Side-chain replacements in an antibody Fv against a lipoprotein

The target, a lipoprotein or one domain of it (residues unprefixed): MKKWIVMGCIVLLAACAASESQLVQEGNWYQIGYQDAVTGHTQRSYKSLMELGSAKLGDYEQGYQKGLEQYCNPDVAYQIGLSGQYYEGICEGTEQAQRFRMEWQRGWNEYNQ

The starting Fv (heavy chain H:, light chain L:, each numbered sequentially): VH: QVQLVQSGAEVKKPGSSVKVSCKASGYIFYNLSISWVRQAPGQGLEWIGGIYPGSGNTNYNAKFQGRVTITVDKSTTTAYMELSSLRSEDTAVYFCARGLLQDDAILFWVWGQGTTVTVSS VL: DIQMTQSPSSLSASVGDRVTITCKASQSISNLLAWYQQKPGKAPKFLIYAALLLESGVPDRFSGSGSGTDFTLTISSLQPEDFATYFCQQDYKPPLTFGQGTKLEIK

All structures and binding effects described here are computed, and none is measured.

1. How would L:D91F change the binder's engagement with the target? Result: It greatly strengthens predicted engagement. L:Asp91, in CDR-L3, has no steady contact with the target, whereas L:Phe91 packs against Tyr46, and H:Leu101 gains a contact with Leu49. An aromatic ring probably suits this nonpolar patch better than a carboxylate, which is costly to shield from water. The replacement is carried forward.

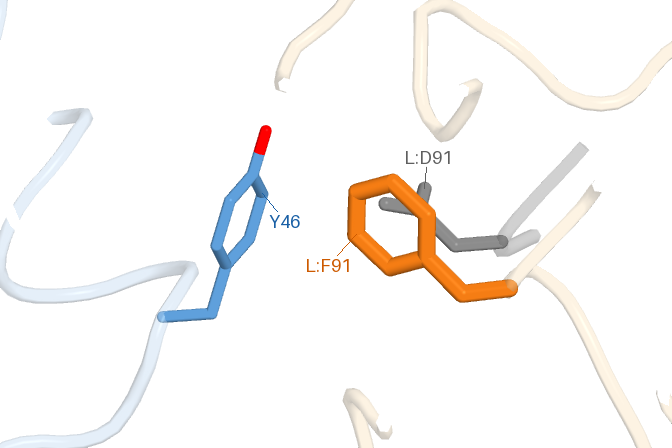
L:D91F beside target Tyr46, with the old side chain gray, the new one orange and the target blue. Only one of the repeated predictions is pictured each time, with dashes for its possible hydrogen bonds; the text goes by what most predictions agree on, which may be fewer bonds.

2. Rank H:F29H against the best design so far: which binds more strongly? Result: The existing design is predicted to bind far more strongly, and it stays. H:Phe29, in CDR-H1, shares a backbone-to-backbone hydrogen bond with Thr94. The histidine variant cannot be placed on the target with confidence, so its contacts offer no explanation. Possibly the phenyl ring supports the loop in a way the smaller, more polar imidazole cannot.

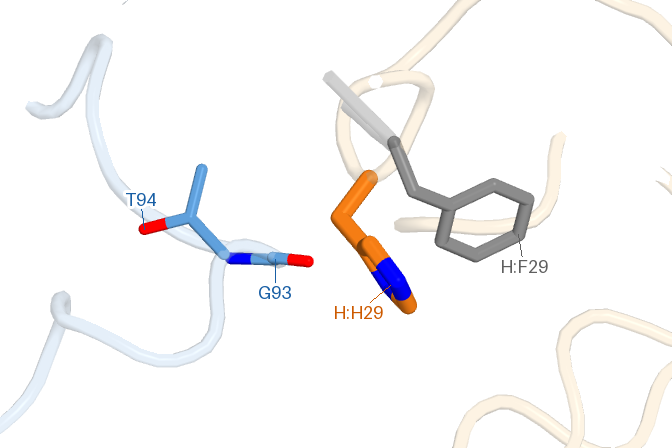
H:F29H with target Gly93 and Thr94.

3. What is the predicted effect of L:L52S on binding? Result: Positive. Neither leucine nor serine at this CDR-L2 position keeps a steady contact with the target, so the contacts do not explain the gain. A small polar residue may simply suit the loop better. The serine is kept alongside L:Phe91.

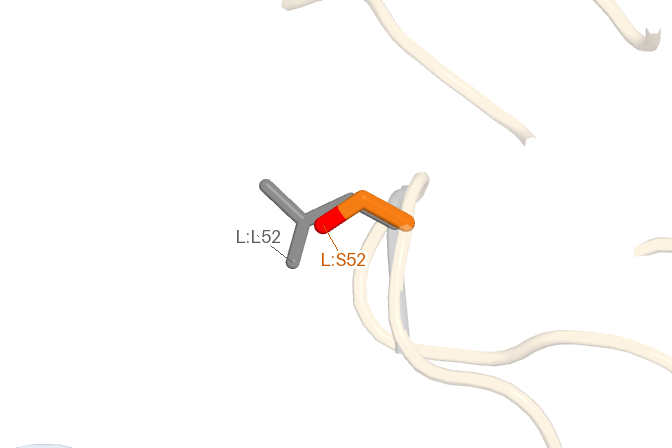
L:L52S, with no target residue near enough to draw.

4. Would you expect H:Y30R to help the binder engage the target? Result: No, it is expected to hinder engagement severely. H:Tyr30, in CDR-H1, hydrogen-bonds to Gln43 and Glu61 and lies against the helical residues Tyr64, Gln65 and Leu68. Arginine trades all this for a contact with Glu92. The backbone bond from H:Ile28 to Gln65 and the contact of H:Leu32 with Glu61 also disappear. A flexible, charged chain seems a poor substitute for a ring that both packs and presents a hydroxyl. Tyrosine stays.

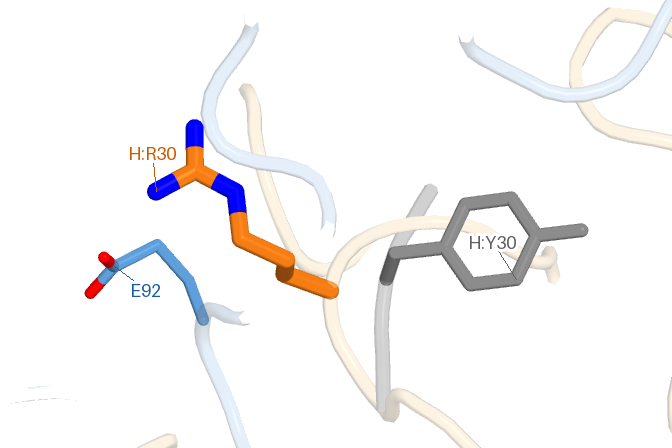
H:Y30R with target Glu92, the old binder overlaid on the new pose.

5. How would H:F29I change engagement? Result: It greatly weakens modelled engagement, so phenylalanine is retained. Isoleucine loses the backbone bond to Thr94 and finds no lasting target contact. H:Leu107 now meets Tyr46 and H:Trp109 meets Glu61, while L:Leu32 leaves Tyr46, which suggests a shifted binder. Since histidine also fares badly, the position seems to need phenylalanine's combination of size, shape and nonpolarity.

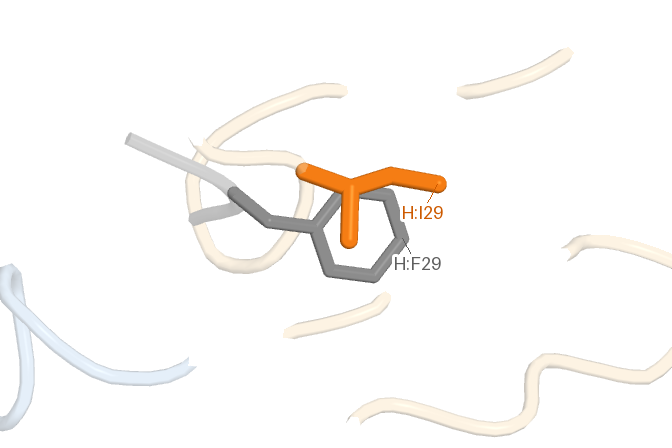
H:F29I, with the old binder overlaid on the new pose and no target residue close enough to show.

6. Which binds more strongly, L:L32Y or the best design so far? Result: The variant is predicted to be stronger. Both residues at this CDR-L1 position rest against Tyr46. With tyrosine, neighboring L:Asn31 gains backbone and side-chain hydrogen bonds to Tyr46, and H:Gln102 gains one to the backbone of Gln43. The broader ring may seat Tyr46 more favorably for the surrounding polar groups. This replacement joins L:D91F+L:L52S.

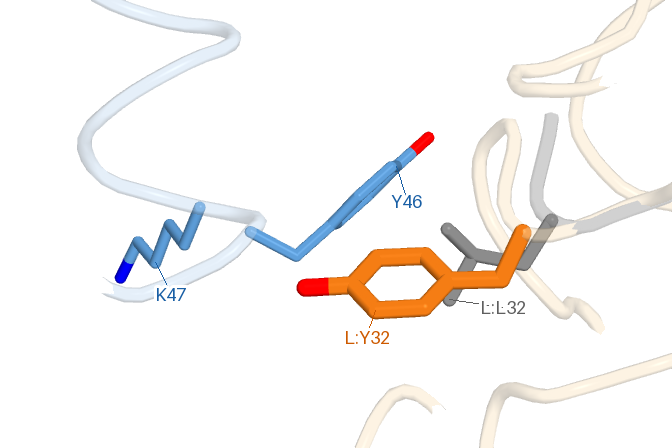
L:L32Y with target Tyr46 and Lys47.

7. What is the computed effect of L:Y49H on binding? Result: Negative. Framework residue L:Tyr49 packs against Met50 and Leu57 and hydrogen-bonds to the backbones of Ala55 and Leu57. Histidine keeps all but the Leu57 bond and adds packing and a hydrogen bond with Tyr46. H:Leu107 and H:Trp109 gain contacts too, but H:Leu101 leaves Leu57, and the bonds from H:Tyr30 to Glu61 and from H:Gln102 to the Gln43 backbone break. Tyrosine's longer reach probably preserves a better overall fit, and it stays.

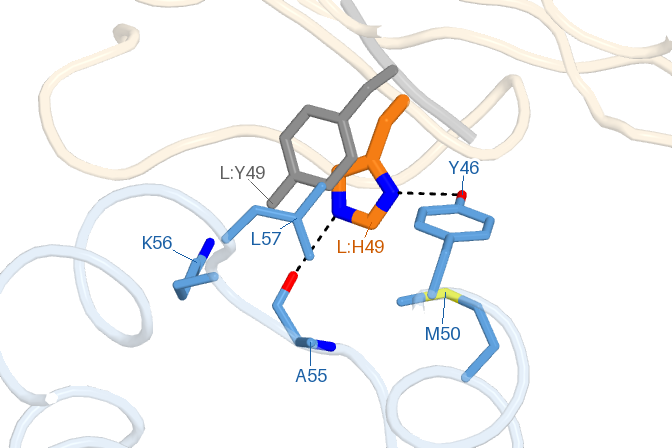
L:Y49H with target Tyr46, Met50, Ala55, Lys56 and Leu57.

8. Would you expect H:L100I to help? Result: No, predicted engagement seems unaffected. In CDR-H3, isoleucine lies against Leu57 and Glu61 as leucine does. Leucine's backbone hydrogen bond to Gln43 is lost at no evident cost, suggesting that the packing matters more here. The best design so far keeps leucine.

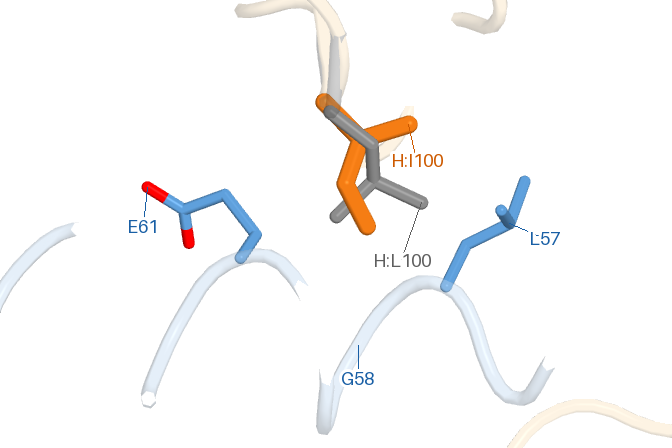
H:L100I with target Leu57, Gly58 and Glu61.

9. How would H:G54H change the binder's engagement? Result: It weakens predicted engagement. H:Gly54, in CDR-H2, only grazes Glu92 and Gly93. Histidine packs against Glu92, but hydrogen bonds are lost between H:Phe29 and Thr94, H:Tyr30 and Glu61, and H:Gln102 and the Gln43 backbone. Added bulk may nudge the binder out of register with this target loop. Glycine stays.

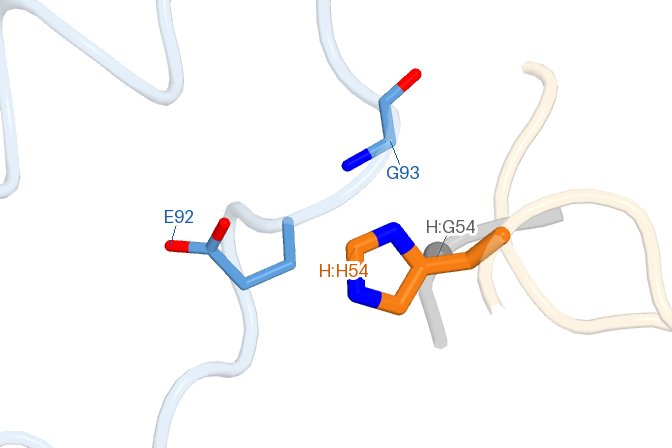
H:G54H with target Glu92 and Gly93.

10. Rank H:G54R against the best design so far: which binds more strongly? Result: The existing design is computed to be stronger and is kept. Arginine contacts Glu92 and hydrogen-bonds to the backbone of Gly89, but forms no salt bridge. As with histidine, the bonds from H:Phe29 to Thr94 and from H:Gln102 to the Gln43 backbone vanish. The shared losses point to a lack of room for a large side chain.

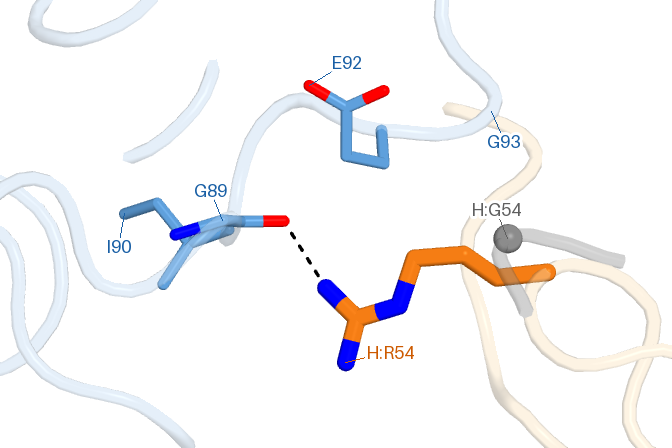
H:G54R with target Gly89, Ile90, Glu92 and Gly93.

11. What is the predicted effect of H:A105W on binding? Result: Strongly negative. H:Ala105, in CDR-H3, sits against Tyr46, while tryptophan holds no steady target contact. H:Gln102 loses its bond to the Gln43 backbone, and L:Asn31 loses its backbone bond to Tyr46. A space that suits a methyl group probably cannot take an indole without disturbing its neighbors. Alanine is retained.

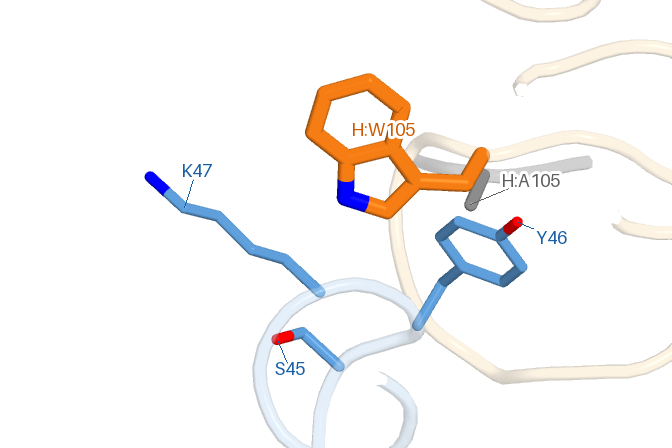
H:A105W with target Ser45, Tyr46 and Lys47.

12. Would you expect H:R98T to help the binder engage the target? Result: No, it is predicted to hinder engagement greatly. H:Arg98, in CDR-H3, forms a salt bridge with Glu61, whereas the short, neutral threonine has no stable target partner. CDR-H1 also rearranges: H:Ile28 leaves Glu69, H:Phe29 loses its bond to Thr94, and H:Tyr30 loses its bond to Gln43 while gaining contacts with Glu92 and Gly93. H:Trp109 newly meets Gly58. The salt bridge probably helps position the whole heavy chain, and arginine stays.

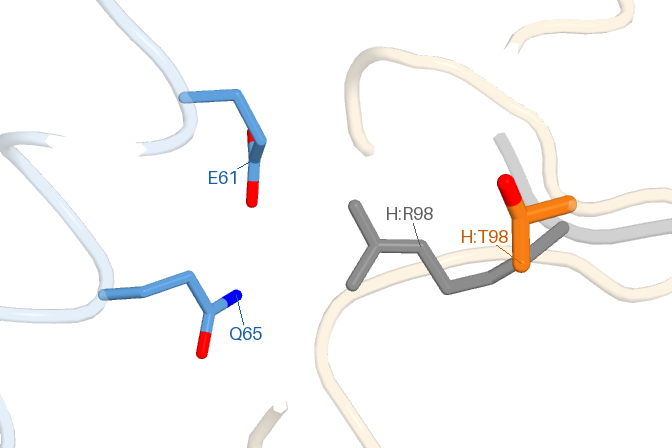
H:R98T with target Glu61 and Gln65.

13. How would L:E55R change engagement? Result: It leaves modelled engagement about the same. L:Glu55, in CDR-L2, only brushes Gly58, and arginine makes no steady contact, although H:Leu100 and H:Trp109 now rest against Gly58. Tolerance of a charge reversal suggests that charge matters little at this edge of the interface. The replacement is not carried forward.

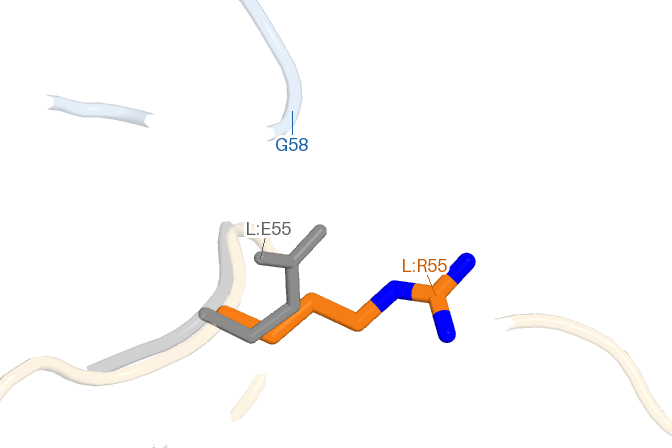
L:E55R with target Gly58.

14. Which binds more strongly, H:L100Y or the best design so far? Result: The existing design is predicted to be stronger, so leucine stays. Tyrosine keeps the Leu57 contact but exchanges Glu61 for Gly58 and lacks the backbone bond to Gln43. The bond from H:Gln102 to the Gln43 backbone and the backbone bond from L:Asn31 to Tyr46 also go. Isoleucine gives up its own Gln43 bond harmlessly, so the ring's bulk and altered packing are likelier causes.

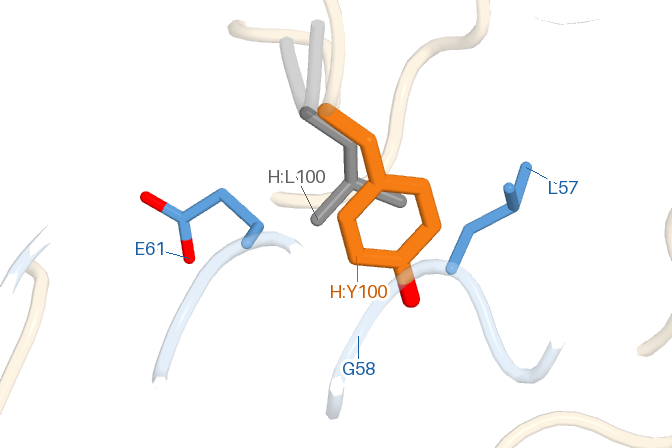
H:L100Y with target Leu57, Gly58 and Glu61.

15. What is the computed effect of L:A50G on binding? Result: Neutral. L:Ala50, in CDR-L2, packs against Tyr46 and Met50. Glycine only skims Tyr46, and L:Asn31 loses its backbone bond to that residue. The contacts do not explain why these losses cost so little. The best design so far keeps alanine.

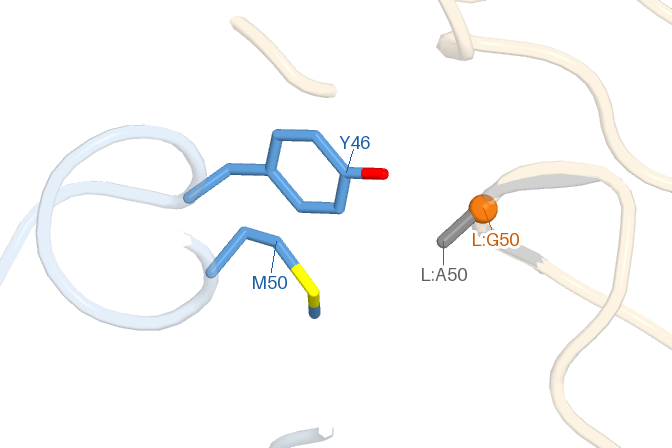
L:A50G with target Tyr46 and Met50.

The best design overall is L:D91F+L:L52S+L:L32Y. It is predicted to bind far better than the start, and its interface is modelled with confidence.

Its sequence is: VH: QVQLVQSGAEVKKPGSSVKVSCKASGYIFYNLSISWVRQAPGQGLEWIGGIYPGSGNTNYNAKFQGRVTITVDKSTTTAYMELSSLRSEDTAVYFCARGLLQDDAILFWVWGQGTTVTVSS VL: DIQMTQSPSSLSASVGDRVTITCKASQSISNYLAWYQQKPGKAPKFLIYAASLLESGVPDRFSGSGSGTDFTLTISSLQPEDFATYFCQQFYKPPLTFGQGTKLEIK

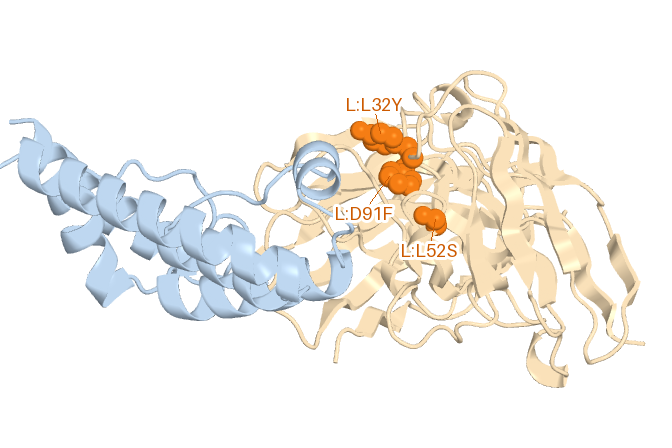
The whole final complex, with the target pale blue, the binder pale orange and the side chains of L:D91F+L:L52S+L:L32Y as orange spheres.

What does this target want from a binder? Around Tyr46, the predictions favor aromatic side chains, L:Phe91 and L:Tyr32, together with the small H:Ala105. At Leu57, they favor L:Tyr49, whose hydroxyl reaches the target backbone, and a medium-sized aliphatic residue, leucine or isoleucine, at H:100. H:Leu101 spans both patches, though no step tests it.

Along the helix bearing Glu61, the predictions favor the long, positive H:Arg98 for its salt bridge and H:Tyr30 for its combined packing and hydrogen bonding. By the loop from Glu92 to Thr94, they favor phenylalanine at H:29 and glycine at H:54. Away from the contacts, serine is preferred to leucine at L:52, while arginine at L:55 and glycine at L:50 make little difference.

The predictions argue against bulky residues at H:54 and H:105, tyrosine at H:100, aspartate at L:91, and giving up the Glu61 salt bridge or the existing rings at H:29, H:30 and L:49. Several poorer variants gain contacts while losing hydrogen bonds elsewhere, so the predictions favor replacements that add contact while leaving the rest of the interface in place.